The site on this target asks a binder to do two things at once. Its surface is rich in acidic side chains, which favor positive or neutral polar partners, yet between them lie a tryptophan, a tyrosine and small aliphatic patches that favor close nonpolar packing. The target is a DUF115 domain-containing protein from Actinomycetes, and the binder is a nanobody. Every structure and every outcome described here was computed, not measured in a laboratory, so whether any of these designs really binds is unknown.

Target sequence: MEVNDFYWYSRQITDQLAPKISPKYRPIVLASGGAGAWDLAIPILVGALSKEDVVITTAEKDALRELMEFRREPLTYLEQIRTSD

Starting nanobody: QVQLQESGGGLVQAGGSLRLSCAASGHTSSIKDIGWFRQAPGKEREFVGAIVLLFDTTSYADSVKDRFTISRDNAKNTVYLEMNNLKPEDTAVYYCAAIRRISPVRTDPSYYDYWGQGTQVTVSS

Modelled complex:
């Protein structure tokens, strides 16, 4: 994965998942992404999904894992997210 | 492991239409992208089009743009290639292929992890 793929995928998955998190976290995620700081937006999104017990698909979780691993972020909160399928 | 099986190939008159299917089985939740490639005798494998499954984003080679459409049926783990206004130049073996990882280039066959066996499309004049 190259840096441009990270940015593109981070934007797409954030647009798809941000509606599922509450107004407590959503503005912070969207502001970080809007500023181009996807290395901040993705860990915040993952933390919010985990804390609010949002259920996502296996495909969504696998994509988030690749994005987190690209940035060498810890996977602790990600692994706690439950999948619907 | 992921298995891919193409179907729907055959003989068709120029100007006609065909729909190819790419049925995926196995660990299909790991697939990021499905691409279509074709290979005519004596030529290299050529990119036709691709779909990013998570977002339904499609892209096409210029030579087939506006004539070919990629779609999918999530319930059947199947991706389709609808080919309209077929030309003799479209004659080839058509392959579907899958990418498991977030990848930089969907047009490059070297980034595809799994390949189907291919289905022959022959367009007569």

Numbering runs sequentially along each chain as shown, not by an antibody scheme. In the starting model, the binder's CDR2 covered the aromatic part of the site: Phe55 lay against target Trp8, Tyr9, Gln12, Ile13 and Gln16, Val52 and Thr57 touched Trp8, and Leu54 sat on Ala59 and Glu60. CDR1 supplied Lys32, which paired with target Glu66. CDR3 placed Ile102 among Met1, Tyr9, Glu66 and Leu67. This nanobody was the first template.

The first design combined S29A/K32R/T57I, two swaps in CDR1 and one in CDR2, and was predicted to bind far worse. Ser29 had packed on target Thr58, and Ala29 made only a faint contact with Ala59. Arg32 kept the salt bridge to Glu66 and added contacts to Asp62, while Ile57 still packed on Trp8 and reached Gln12. The gained contacts do not explain the drop, and no single swap can be blamed. The template stayed as it was.

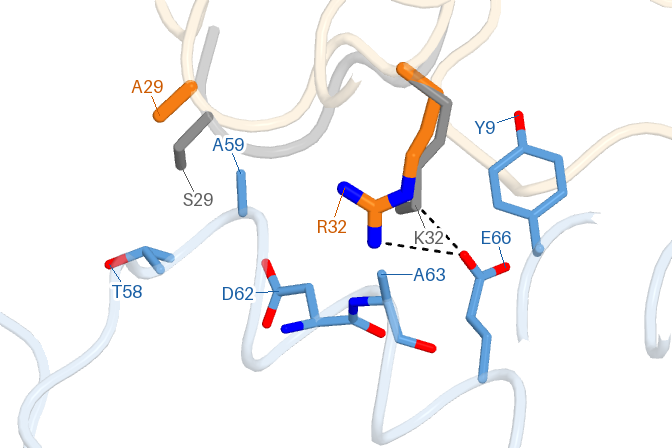
Close-up of S29A and K32R, with the old side chains gray, the new ones orange, and target residues including Thr58, Asp62 and Glu66 blue. Each close-up shows one of several predicted models, with close polar atoms joined by dashes; the discussion ignores those that don't recur across predictions.

Next came I102Y, in the middle of CDR3, and the modelled interface deteriorated sharply. Ile102 had packed on target Met1, Tyr9, Glu66 and Leu67, with its backbone hydrogen-bonded to Glu66. The model gave no trustworthy placement for Tyr102; the larger, more polar side chain may not have fitted this loop as it then stood. The starting nanobody remained the template.

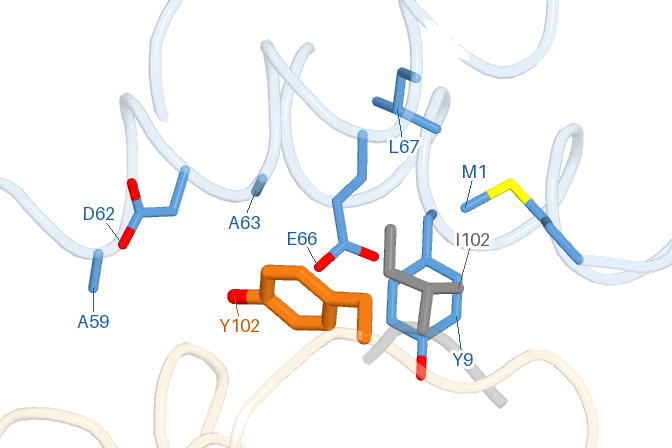
Close-up of I102Y near target Met1, Tyr9, Glu66 and Leu67.

V52M, in CDR2, came out far behind in the prediction. Val52 is a compact side chain that had rested on target Trp8. Methionine is also nonpolar but longer and more flexible, which may have suited the space less well. With no dependable pose, that remains a guess, and Val52 was kept.

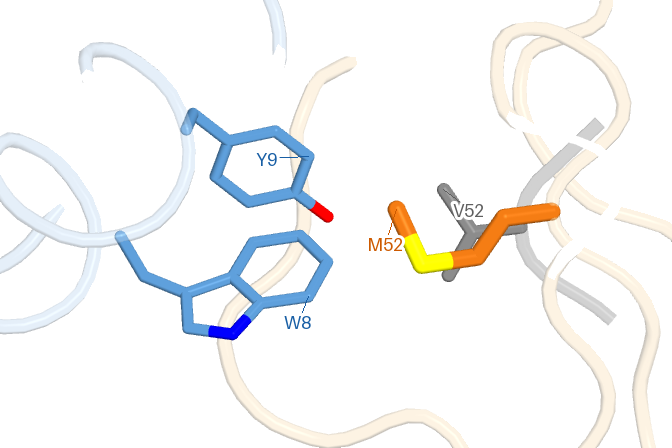
Close-up of V52M beside target Trp8 and Tyr9.

S103R, in CDR3, came out level with the template in the prediction. Ser103 had only grazed target Asp5, and so did Arg103. A positive charge near an acid might be expected to help, but the model showed no salt bridge, so the charge apparently went unused. The template did not change.

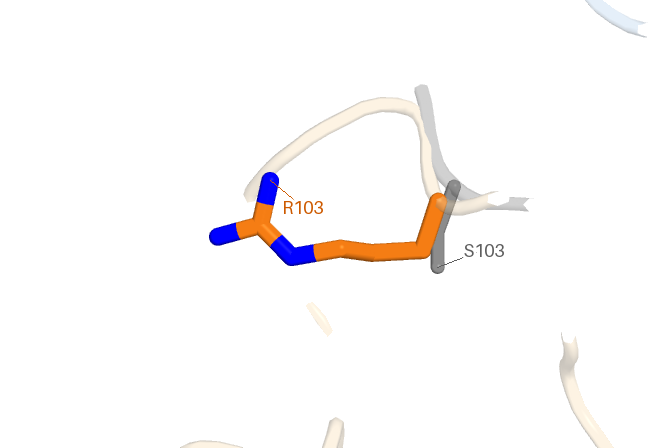
Close-up of S103R, where no target residue lies close enough to be drawn.

S29T, in CDR1, was predicted to leave binding about where it was. Thr29 touched target Thr58 more lightly than Ser29 had, and Lys32 lost its packing on Ala63. Those small losses seemed to matter little, perhaps because serine and threonine are chemically so alike. Ser29 stayed.

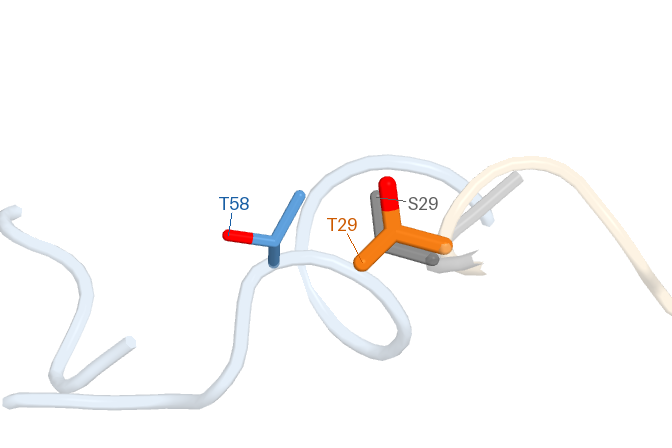
Close-up of S29T beside target Thr58.

S30D/T57V/I102Q changed all three CDRs at once and was predicted to weaken binding greatly. Ser30 had sat lightly by target Asp62, Thr57 on Trp8, and Ile102 in its mostly nonpolar CDR3 contact. Asp30 would bring a negative charge toward another acid, a plausible handicap, but the pose was unreliable and the three effects cannot be separated. The template held.

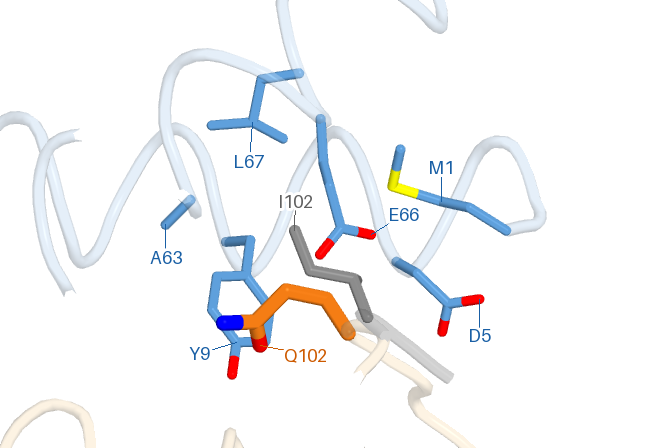
Close-up of I102Q, laid onto the earlier design's pose, near target Met1, Tyr9, Ala63, Glu66 and Leu67.

I102P put proline at the same CDR3 position, and binding was predicted to be far worse. Ile102 had contributed both its side chain and a backbone hydrogen bond to target Glu66. Proline stiffens the backbone, which may have disturbed that arrangement, though no reliable pose was available to show it. Ile102 was retained.

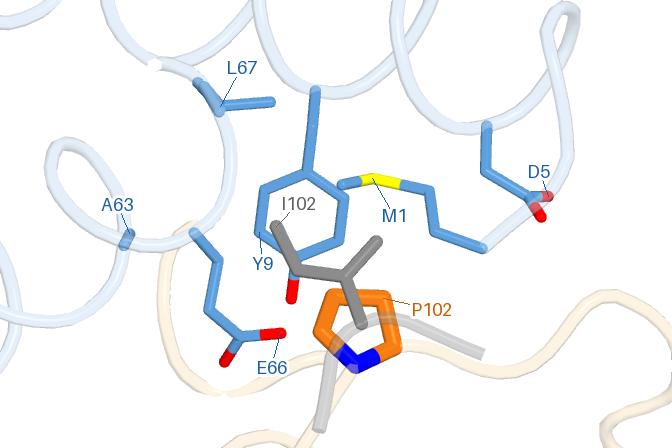
Close-up of I102P, laid onto the earlier design's pose, near target Met1, Tyr9, Glu66 and Leu67.

S103D, one residue along, was predicted to diminish binding strongly. Asp103 gained a backbone hydrogen bond to target Tyr9, and neighboring Ile102 picked up packing on Ala63, but the new negative charge lay close to Asp5. Repulsion between like charges is the likeliest reason that these gains did not pay. Ser103 stayed in the template.

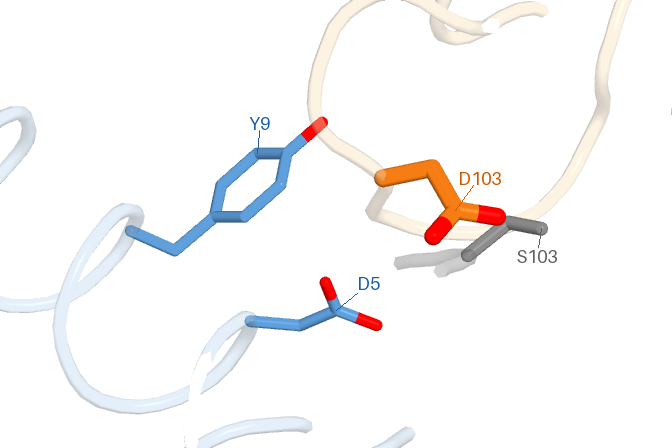
Close-up of S103D beside target Asp5 and Tyr9.

P104G, also in CDR3, came out ahead in the prediction and became the new template. Pro104 had packed on target Glu2; Gly104 gave that up and only brushed Asp5. Elsewhere, Ile102 added packing on Ala63 and Arg106 formed a salt bridge with Asp5. Glycine is smaller and more flexible than proline, so it may have let the loop settle into these contacts.

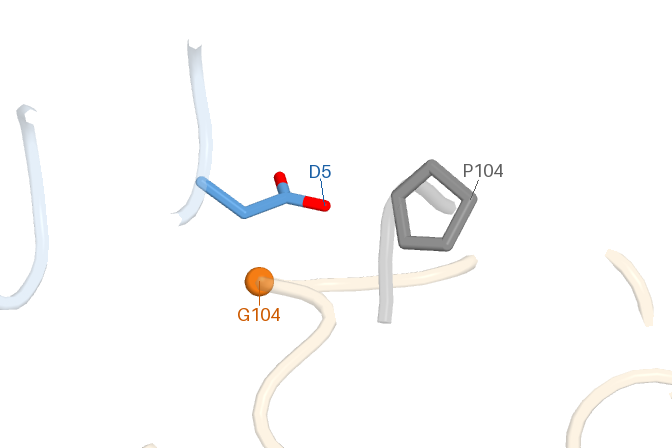
Close-up of P104G beside target Asp5, with the old binder laid onto the new pose.

I102Y was then tried on the Gly104 template, and again was predicted to bind far worse. This time the pose was clear. Tyr102 kept packing on target Met1, Tyr9, Ala63 and Glu66, and its side chain hydrogen-bonded to the backbone of Ala63. Gly104 and Arg106 also gained hydrogen bonds, to Asp5 and Tyr9. Against this, the contacts of Ser29 and Lys32 were lost, including the salt bridge to Glu66. Such a mixed balance does not settle the cause. Ile102 stayed.

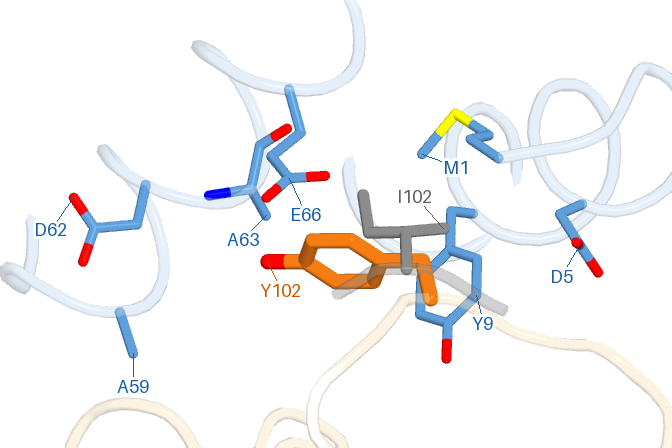
Close-up of I102Y in the Gly104 background, near target Met1, Tyr9, Ala63 and Glu66.

R100N, near the start of CDR3, made no real difference to predicted binding. Both Arg100 and Asn100 only skimmed target Glu66. Gly104 gained a backbone hydrogen bond to Asp5 while Arg106 lost its salt bridge there, two shifts that may have offset each other. The template was unchanged.

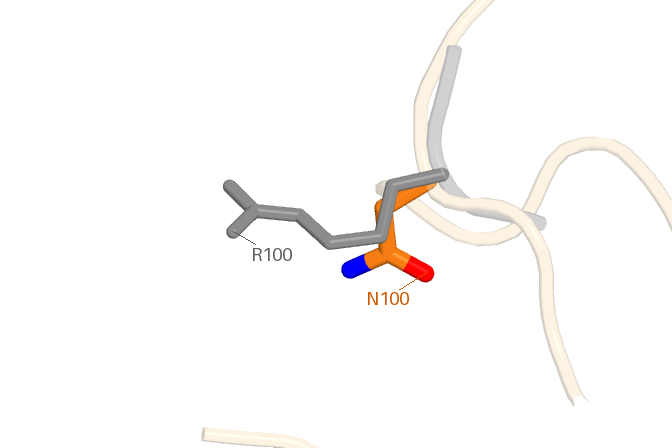
Close-up of R100N, where no target residue lies close enough to be drawn.

R100T/I102Y/S103T made three CDR3 swaps together, and the modelled interface improved; this design became the template. Thr100 had no steady contact. Tyr102 held the same packing and Ala63 hydrogen bond as before, and Thr103 hydrogen-bonded to target Asp5. The Ser29 and Lys32 contacts were lost here too, so their loss alone cannot account for the earlier failure of Tyr102. Since that swap did badly alone on the same template, Thr100, Thr103 or both presumably made it workable; the small, neutral, polar Thr103 beside Asp5 is a reasonable candidate, not a proven one.

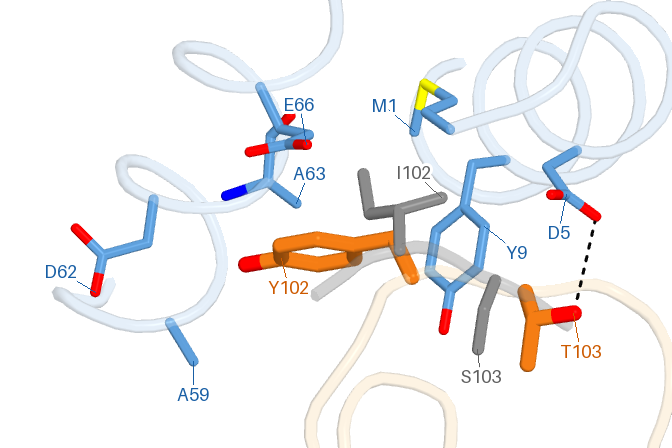
Close-up of I102Y and S103T near target Met1, Asp5, Tyr9, Ala63 and Glu66.

D33N/F55V/Y102H spanned all three CDRs and came out far behind in the prediction. Asp33 had only touched target Tyr9 lightly, whereas Phe55 covered Trp8, Tyr9, Gln12, Ile13 and Gln16, and Tyr102 anchored CDR3. Valine is much smaller than phenylalanine and has no ring, so lost coverage is a fair suspicion. Without a reliable pose, the blame cannot be divided. None of the three was carried forward.

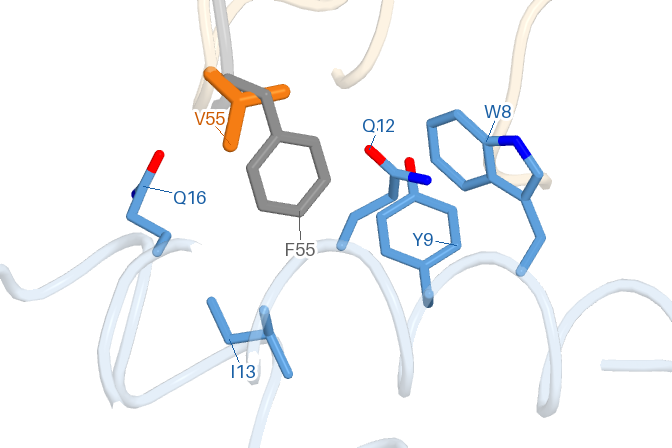
Close-up of F55V, laid onto the earlier design's pose, near target Trp8, Tyr9, Gln12, Ile13 and Gln16.

T103N, in CDR3, was predicted to weaken binding greatly. Thr103 had hydrogen-bonded to target Asp5. Asparagine can form hydrogen bonds too, so polarity alone was evidently not enough; its different size and shape may matter, but the uncertain pose does not show how. Thr103 was kept.

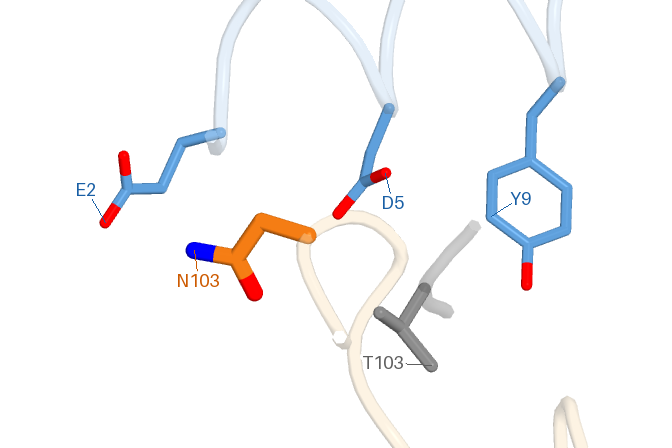
Close-up of T103N near target Glu2, Asp5 and Tyr9.

G104D, beside it, matched the template in the prediction. Asp104 added packing on target Asn4 and Trp8 and kept the backbone hydrogen bond to Asp5, but it also set a negative charge near that acid. Gain and penalty may have cancelled. Gly104 stayed.

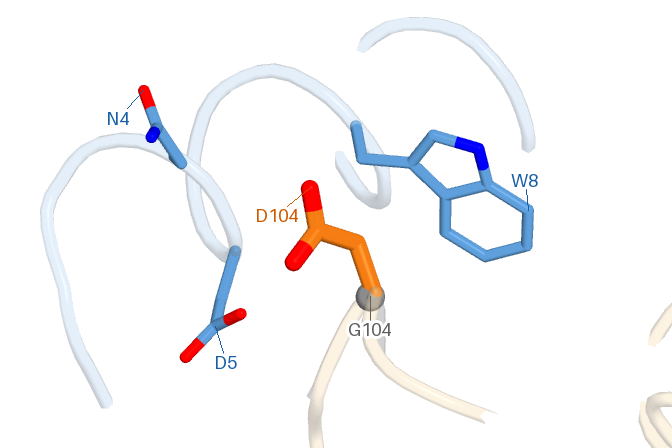
Close-up of G104D near target Asn4, Asp5 and Trp8.

K32W, in CDR1, was predicted to bind far worse. In this template Lys32 merely brushed target Tyr9, so few direct contacts were at stake. Tryptophan is bulky and uncharged, and may have been hard to accommodate, but no reliable pose confirmed this. The template kept Lys32.

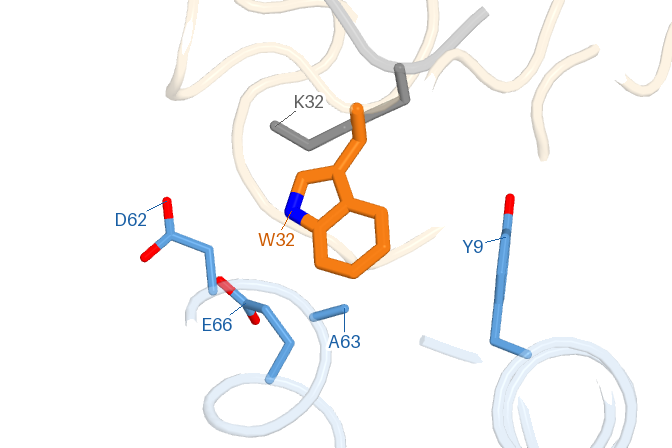
Close-up of K32W near target Tyr9, Asp62, Ala63 and Glu66.

D33N, this time alone in CDR1, was predicted to strengthen binding, and it was carried forward. Asn33 touched target Tyr9 as lightly as Asp33 had. Thr57 regained packing on Trp8 and Arg106 its salt bridge with Asp5, while Thr103 exchanged its hydrogen bond to Asp5 for packing. The hydrogen bonds from Leu54 and Tyr102 were lost. Removing a negative charge from a binder facing an acidic surface is a plausible benefit.

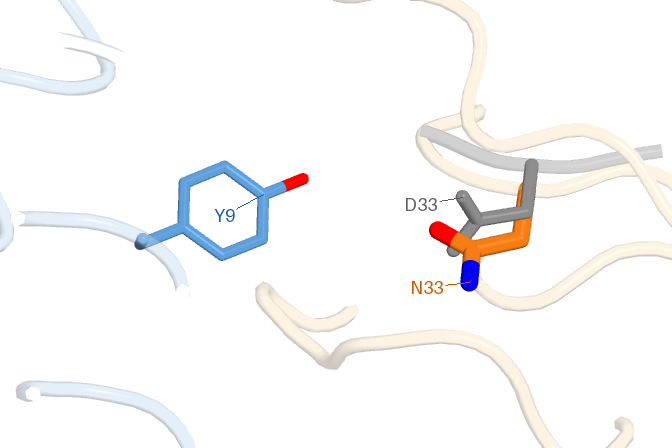
Close-up of D33N beside target Tyr9.

Y102I returned isoleucine to CDR3, and the modelled interface deteriorated badly. Ile102 packed on the same target residues as Tyr102: Met1, Tyr9, Ala63 and Glu66. Val52 gained contact with Tyr9 and Arg106 a salt bridge with Glu2, while Thr103 lost its packing on Asp5. The contact list does not explain so large a drop; the loss of tyrosine's aromatic ring may contribute in this background. Tyr102 stayed.

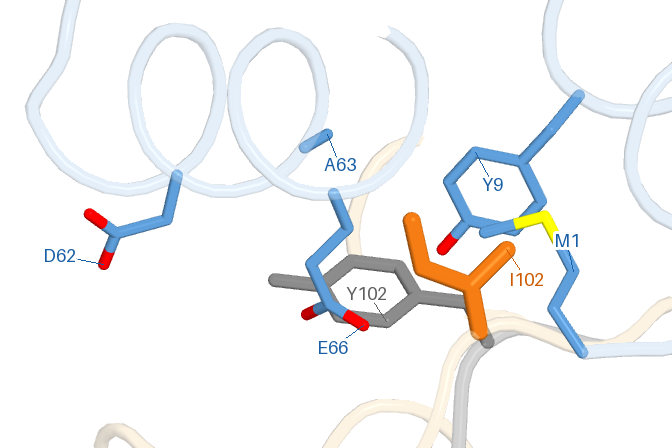
Close-up of Y102I near target Met1, Tyr9, Asp62, Ala63 and Glu66.

The best design overall was therefore the one completed by D33N. It carried D33N/R100T/I102Y/S103T/P104G relative to the start and was predicted to bind far better, with a confidently modelled interface.

Final nanobody: QVQLQESGGGLVQAGGSLRLSCAASGHTSSIKNIGWFRQAPGKEREFVGAIVLLFDTTSYADSVKDRFTISRDNAKNTVYLEMNNLKPEDTAVYYCAAITRYTGVRTDPSYYDYWGQGTQVTVSS

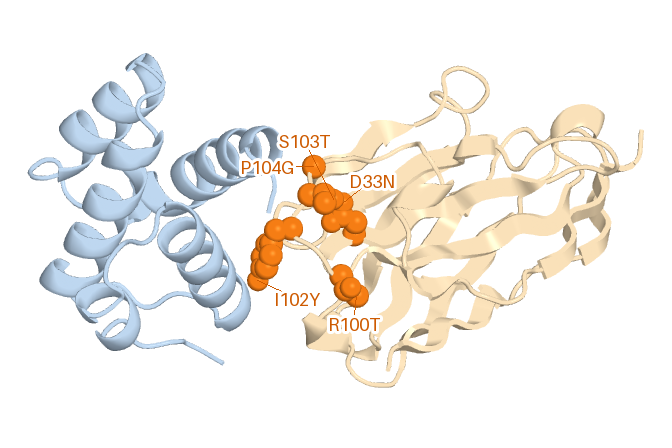
The whole final complex, with the target pale blue, the binder pale orange, and the side chains that differ from the start shown as orange spheres.

For this target, the predictions favor a nonpolar CDR2 laid over Trp8 and Tyr9, with a CDR3 that meets Asp5 without adding negative charge of its own. In CDR2, Phe55 provided the broadest contact and is best kept large and aromatic, though its loss was tested only alongside other swaps. Val52 is best left compact, since methionine was predicted to do far worse; Leu54 and Thr57 complete this patch, but neither was tested alone.

In CDR3, the best residue at 102 depended on its neighbors: isoleucine suited the early templates, and tyrosine the later one with Thr100, Thr103 and Gly104. The two should not be exchanged without regard to that setting, and proline there was predicted to be harmful. Position 103 favored a small, neutral, polar side chain: serine served early and threonine later, arginine brought nothing, and aspartate and asparagine fell far behind. Glycine was favored over proline at 104, where aspartate was merely tolerated. Arg106 was never varied, but its salt bridge with Asp5 in the final model argues for keeping its positive charge.

In CDR1, asparagine was favored over aspartate at 33, and tryptophan at 32 is best avoided. Positions 29 and 100 looked more forgiving, since S29T and R100N each changed little. The broad caution is about negative charge: near Asp5 it was strongly unfavorable at 103 yet neutral at 104, so it should be judged position by position.